# Minibinder mutations against a Bacillota eL8/eL30/eS12/Gadd45 domain protein

Target, a ribosomal protein eL8/eL30/eS12/Gadd45 domain-containing protein: MKKAIGTLGLAMRAHKIATGETIFKKLRSNQVSLLIMADDMGENGKKKLTDKCAYYHVPYVFMNGEELNMAIGDKNRKSVAILDEGFAQKLHACLKG

Starting binder, 63 residues: MKRKFSKKQYEFIKELMEDNLMGYEPKEIREKNKGKISEEFLEFFIKEFDEAVDAYLDYIEEQ

The predicted pose of the binder on its target:
Amino acid sequence: MKKAIGTLGLAMRAHKIATGETIFKKLRSNQVSLLIMADDMGENGKKKLTDKCAYYHVPYVFMNGEELNMAIGDKNRKSVAILDEGFAQKLHACLKG
Amino acid sequence: MKRKFSKKQYEFIKELMEDNLMGYEPKEIREKNKGKISEEFLEFFIKEFDEAVDAYLDYIEEQ
């Protein structure tokens, strides 16, 4: 369903997401409440991020890659960190199952 | 002790972190960056990703 796309878009507009190498900075500083990855992300990048998430005790989920790009308006992103617990809880519930 | 690198090497680590986030596999990372930096440094990054990332983050925090 498209509820995750809308919620992720709201988080982006509220400035509550991180993309790019900033994800690693936010992970290390305990500012990430959820990491979302594209389901078509390459195995190398996926392993690197999931290992970091496990190390920092951050939950992660996967979503359709095209829907992720649509939500944040950037076709080159394979991952996004959610920096707000409220948005993270909603997105985790939407994408968990 | 945390490993120190040159300014050029730190800037390169930043670019390589972005390559990983784009989902590039090690073979693609090697091909993309051939000739841009020493093969020894590139292999270090591929093998010791976590150490390289932590060194980069320490560097930017010290700036």
């Amino acid at each position: 369903m498209k509820k995750a796309i809308g919620t992720l878009g709201l988080a982006m507009r509220a400035h509550k997401i991180a993309t790019g190498e900033t994800i690693f900075k936010k992970l290390r500083s305990n500012q990430v409440s959820l990491l979302i990855m594209a389901d078509d992300m390459g195995e190398n990048g996926k392993k690197k991020l999931t290992d970091k998430c496990a190390y920092y005790h951050v939950p992660y989920v996967f979503m359709n890659g095209e829907e992720l790009n649509m939500a944040i308006g950037d076709k080159n992103r394979k991952s996004v960190a959610i920096l707000d617990e409220g948005f993270a809880q909603k997105l985790h519930a939407c994408l968990k199952g | 002790m945390k490993r120190k690198f040159s300014k050029k090497q730190y800037e390169f680590i930043k670019e390589l972190m972005e390559d990983n986030l784009m989902g590039y596999e090690p073979k693609e990372i090697r091909e993309k960056n051939k000739g841009k930096i020493s093969e020894e440094f590139l292999e270090f990054f591929i093998k010791e990703f976590d150490e390289a990332v932590d060194a980069y983050l320490d560097y930017i925090e010290e700036q």

The site centred on target F24, with G20 and L49 nearby and the charged E21, K25, R28, K48 and K52 around it. Target E43, N44 and N76 offered polar contacts. The binder approached with helices 1 and 4 and the loop leading into helix 2.

All structures and binding effects described here were computed, not measured. Each candidate was compared with the parent sequence, the best design up to that point.

## E61→D

E61→D was expected to leave binding about as it was. The shorter acid on helix 4 still formed a salt bridge with target R28, suggesting some latitude in reach. The mutation was not kept.

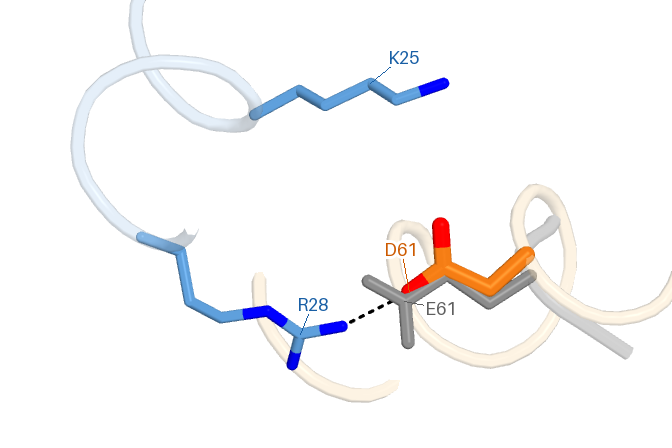
E61→D beside target K25 and R28, with the old side chain gray, the new one orange and target residues blue. These views use one predicted model apiece and draw its polar contacts as dashes; a bond that most other predictions lack is treated as absent in the text.

## M17→I

The predicted effect of M17→I was a large reduction in binding. Isoleucine still touched target E21 and F24, but the binder shifted. Its Y56 gained contact with target E21, while K14, N20 and L21 lost contacts. Branching near the backbone may have fitted helix 1 less well than flexible methionine.

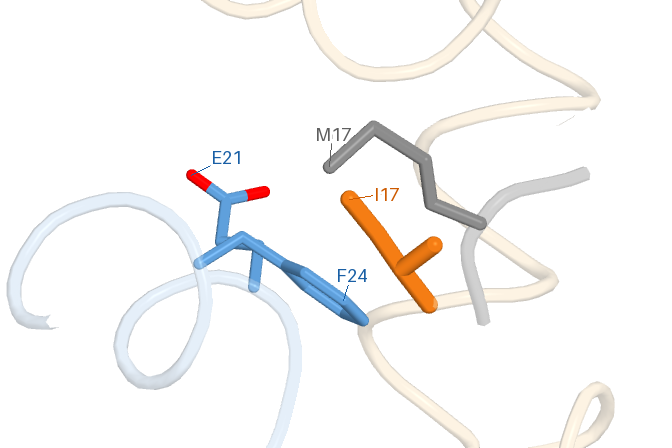
M17→I with target E21 and F24.

## L21→V/D50→S

Following L21→V/D50→S, the complex showed greatly impaired predicted binding and no reliable pose. Binder L21 had nestled against target G20, F24 and L49, and D50 had paired with target K52. Valine shortened the first side chain and serine removed the second's charge; either could have been responsible.

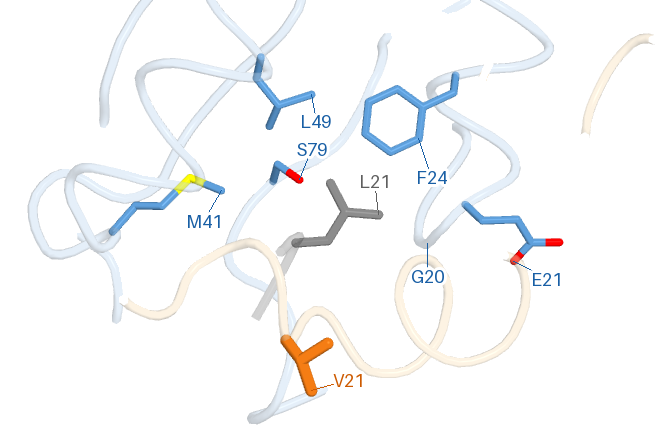
L21→V, laid onto the parent's pose, with target G20, E21, F24, M41, L49 and S79.

## E25→N

All told, the E25→N variant was predicted to bind far more weakly. The loop glutamate had hydrogen-bonded to the backbone of target E43 and N44. Asparagine, shorter and neutral, made no lasting contact, and the binder shifted, suggesting that the glutamate helped fix its position.

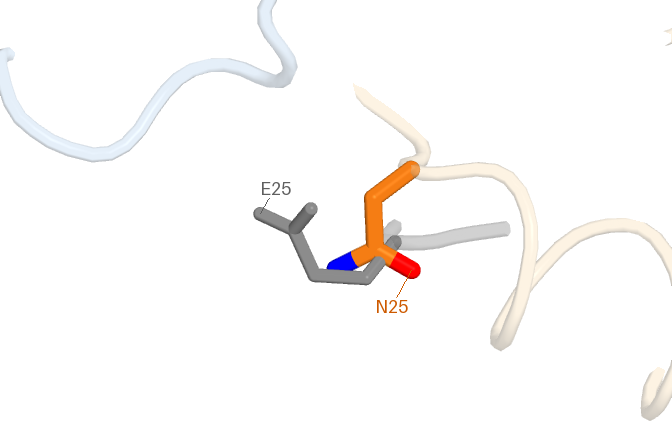
E25→N, with the old binder laid onto the new pose and no target residue close enough to draw.

## L21→I/L57→D

L21→I/L57→D was expected to weaken binding greatly, and no dependable pose emerged. Binder L57 had lain against target F24, K25 and R28. Aspartate removed that hydrophobic cover, a plausible cost even beside positive charges, though the reshaping of position 21 could also have contributed.

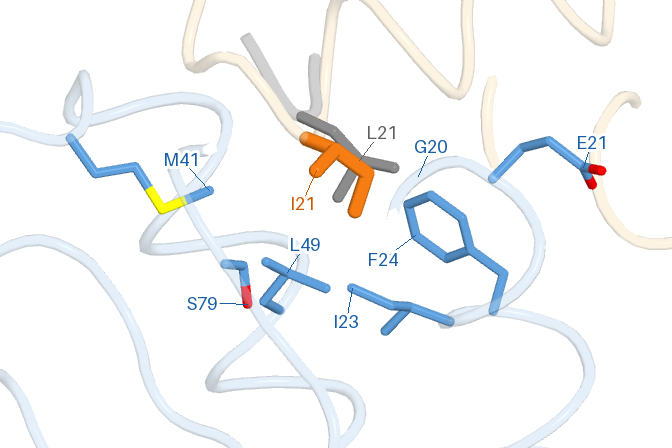
L21→I with target G20, E21, I23, F24, M41, L49 and S79.

## D50→F

The computed effect of D50→F on binding was a reduction. The ring rested against target K48, D51 and K52, but the salt bridge to K52 was gone. Added packing apparently did not repay the lost charge pair on this polar surface.

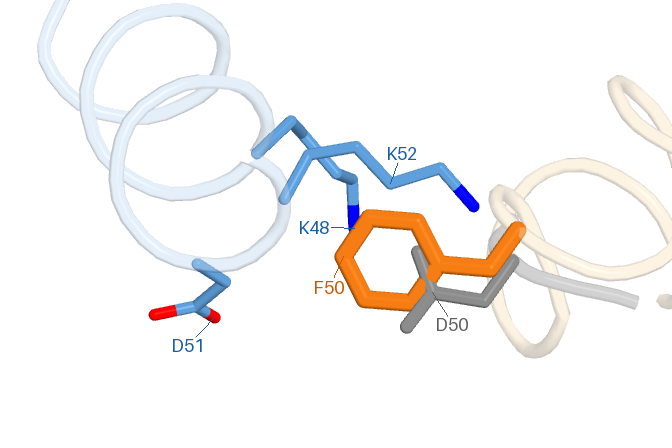
D50→F with target K48, D51 and K52.

## M17→V

Following M17→V, modelled binding was severely impaired and the pose uncertain. Valine was probably too short to reproduce methionine's packing against target E21 and F24, and it shared isoleucine's branching near the backbone.

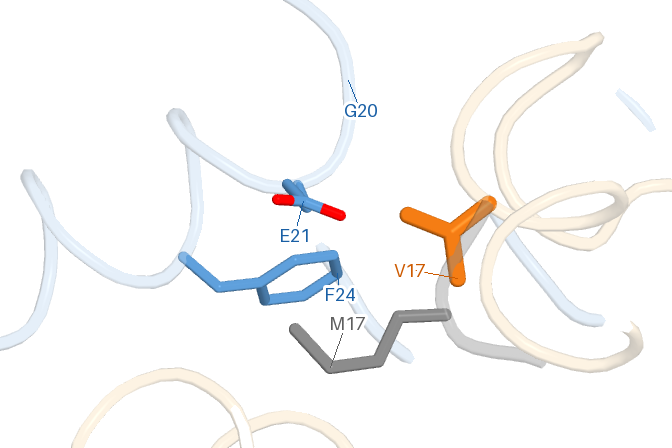
M17→V with target G20, E21 and F24.

## L21→M/D50→L

The L21→M/D50→L variant was predicted to bind much more weakly, with no convincing placement. Both new residues were hydrophobic, but one altered the shape presented to target F24 and L49, and the other could not form a salt bridge with target K52. Their effects could not be separated.

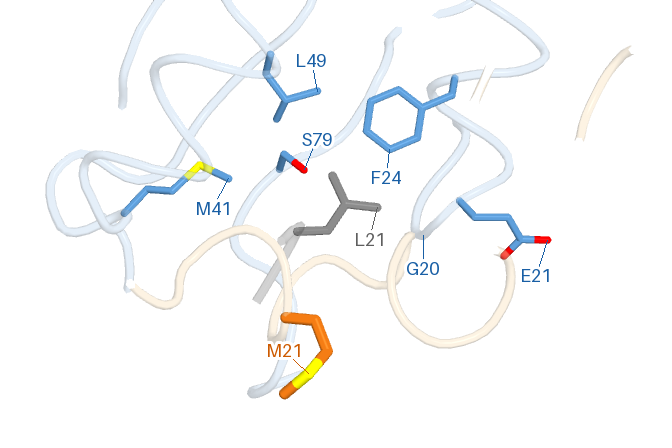
L21→M, laid onto the parent's pose, with target G20, E21, F24, M41, L49 and S79.

## F49→E/D50→E

F49→E/D50→E was expected to weaken binding. Binder E50 kept the salt bridge to target K52, and E49 added one to target K48, while binder N20 moved from target N44 to K48. However, position 49 no longer touched target F24. Losing that aromatic contact was a likely cost, although neither mutation was tested alone.

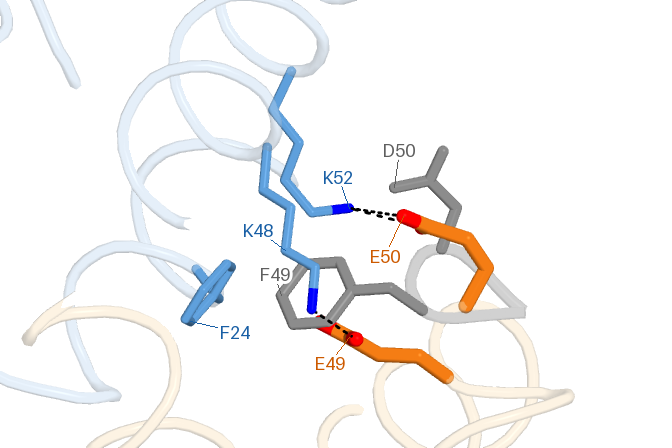
F49→E/D50→E with target F24, K48 and K52.

## D58→E

The predicted effect of D58→E was a steep reduction in binding, leaving no trustworthy pose. Aspartate had formed a salt bridge with target R28. Glutamate kept the charge, so its extra length may have mattered, but the contacts did not explain so large a loss.

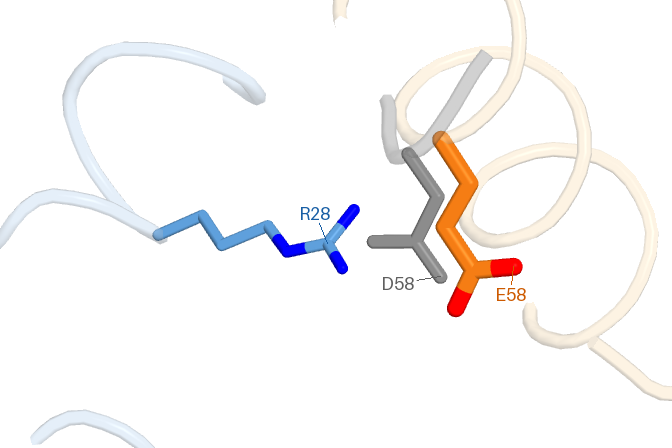
D58→E with target R28.

## E25→H

Following E25→H, the complex showed much poorer predicted binding and no settled pose. Like asparagine, histidine lacked the carboxylate that had engaged the backbone of target E43 and N44. Polarity alone did not seem sufficient.

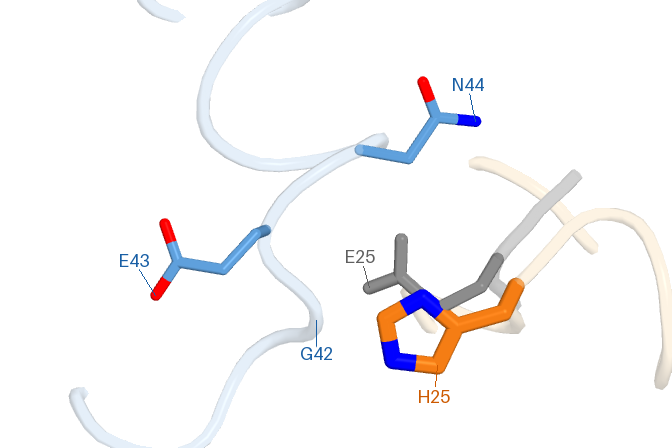
E25→H with target G42, E43 and N44.

## F49→R

Overall, the F49→R variant was computed to bind far more weakly and could not be placed reliably. It removed the ring lying against target F24 and K48 and brought positive charge near target K48 and K52, probably adding repulsion to lost packing.

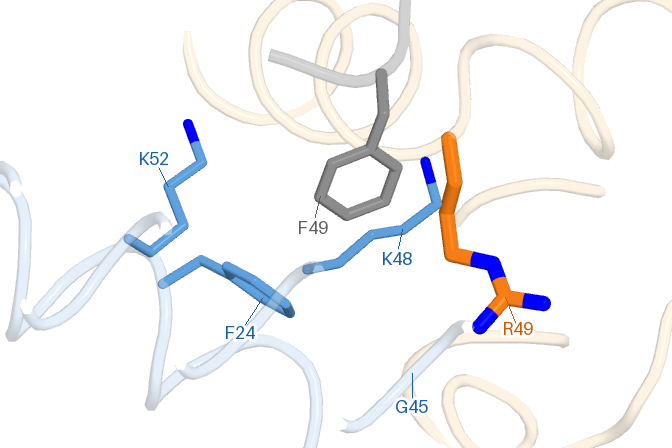
F49→R with target F24, G45, K48 and K52.

## L57→M

L57→M was expected to weaken binding sharply. Methionine still contacted target F24, K25 and R28, but binder E61 lost its salt bridge to R28 and binder E25 its hydrogen bond to the target N44 backbone. Leucine's shape may have helped seat the wider interface.

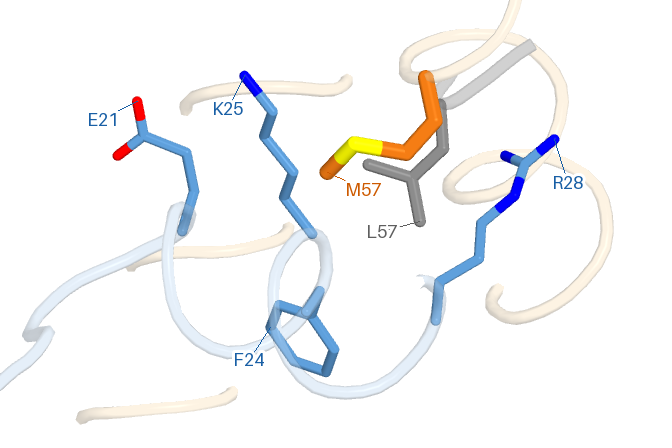
L57→M with target E21, F24, K25 and R28.

## V53→M

The modelled effect of V53→M on binding was a reduction. Methionine kept valine's contact with target F24 and also reached target K52, while binder N20 lost its hydrogen bond to target N44. The longer side chain may have crowded an already close fit.

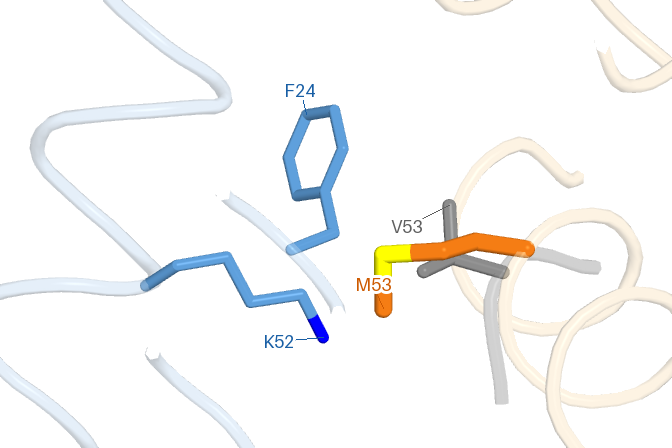
V53→M with target F24 and K52.

## M17→F/P26→Y

Following M17→F/P26→Y, predicted binding fell greatly and no clear pose remained. Bulky rings replaced the methionine against target E21 and F24 and the helix 2 proline against target N44. Crowding at either spot, or the loss of proline's rigidity, could have been the cause.

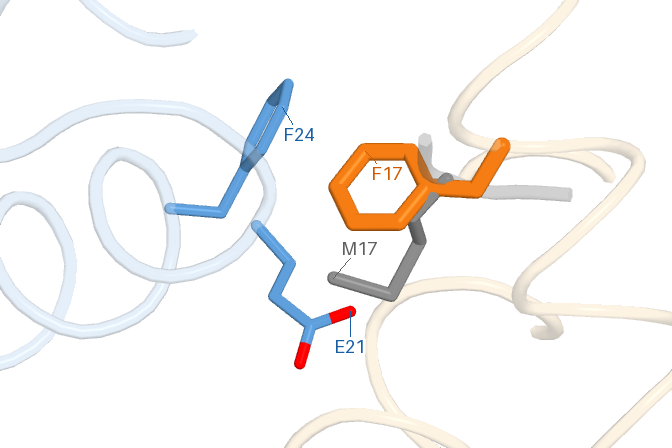
M17→F with target E21 and F24.

## M22→Q/E62→A

All told, the M22→Q/E62→A variant was predicted to bind more strongly, and it became the parent sequence. Methionine had only packed against target N76, whereas glutamine hydrogen-bonded to its backbone. Binder Y56 also gained contact with target E21. Position 62 made no persistent contact before or after, so the hydrogen bond was an appealing explanation, but the gain belonged to the pair.

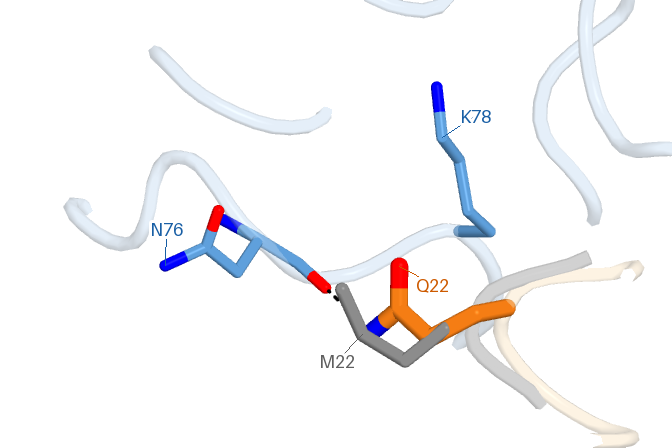
M22→Q with target N76 and K78.

## L21→F

L21→F was expected to weaken binding relative to the new parent sequence. The ring touched target G20, F24 and L49, as leucine had, but neighbouring binder Q22 lost its hydrogen bond to target N76. The extra bulk may have nudged the end of helix 1 out of place.

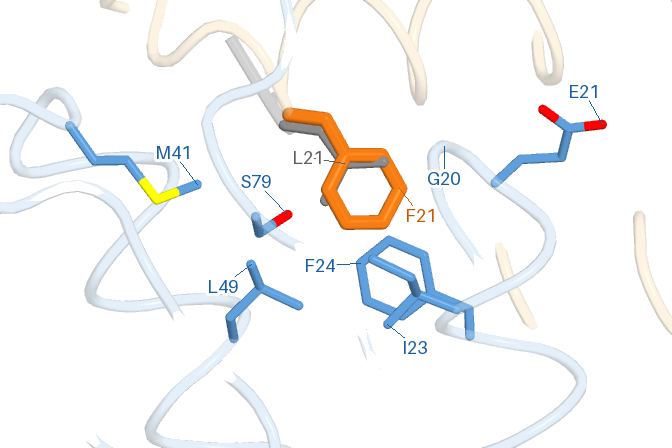
L21→F with target G20, E21, I23, F24, M41, L49 and S79.

## D58→L

The computed effect of D58→L was a large reduction in binding, with no credible pose. Leucine could not replace the salt bridge to target R28. Since glutamate had also fared badly, the position appeared to need aspartate's short reach as well as its charge.

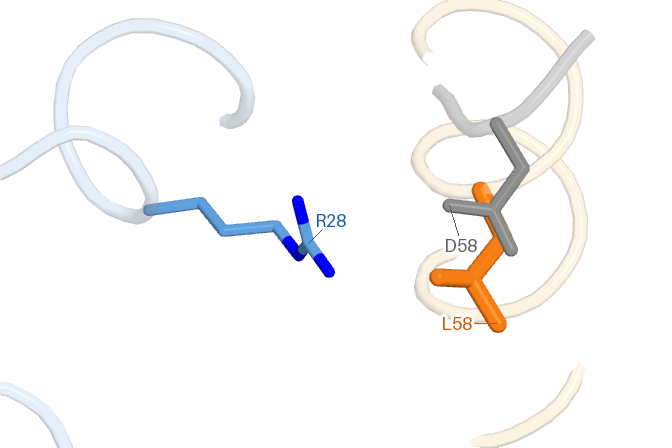
D58→L with target R28.

## N20→V

Following N20→V, the complex showed improved predicted binding, and the mutation was kept. This helix 1 position exchanged a hydrogen bond to target N44 for packing against target K48, whose long hydrocarbon stem plausibly suited valine. Several weaker candidates had lost the same hydrogen bond, but this result suggested it was dispensable.

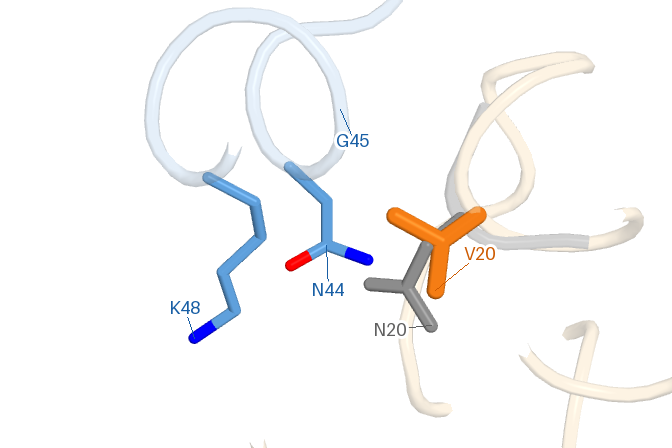
N20→V with target N44, G45 and K48.

## The final design and what the target favors

The best design carried N20→V/M22→Q/E62→A: MKRKFSKKQYEFIKELMEDVLQGYEPKEIREKNKGKISEEFLEFFIKEFDEAVDAYLDYIEAQ

It had a confidently modelled interface and was predicted to bind far better than the starting binder.

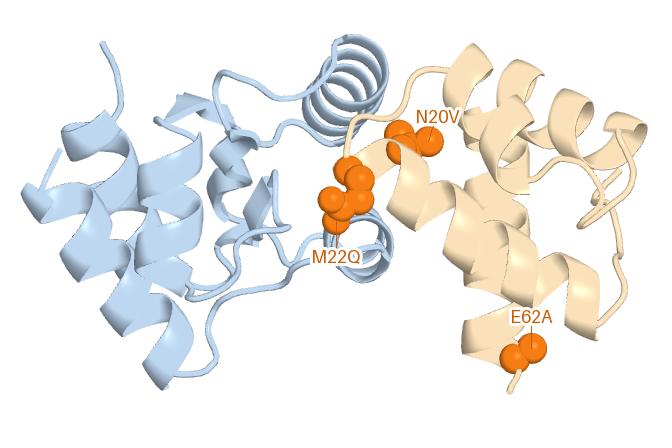
The final complex, with the target pale blue, the binder pale orange and side chains that differ from the start as orange spheres.

The predictions favored a closely fitted hydrophobic cluster around target F24, made of binder M17, L21, F49, V53 and L57. Shape appeared to matter as much as hydrophobicity: unbranched methionine at 17, leucine at 21 and 57, an aromatic ring at 49 and compact valine at 53. Every candidate that altered this cluster did worse, even when the new residue touched the same partners.

Around the cluster, the models favored binder acids facing the target's positive charges: D50 against K52, and D54, D58 and E61 against R28. Position 61 tolerated either acid, whereas 58 preferred aspartate. In the loop, they favored binder E25 against the backbone of target E43 and N44.

The predicted gains came at the edge of the interface, from valine at binder position 20 against target K48, and from glutamine at 22 against the target N76 backbone, tested only together with A62. The predictions argued against charge at binder position 49, extra bulk at 21 or 53, removing the acids at 25, 50 or 58, and assuming that a conservative mutation would be harmless.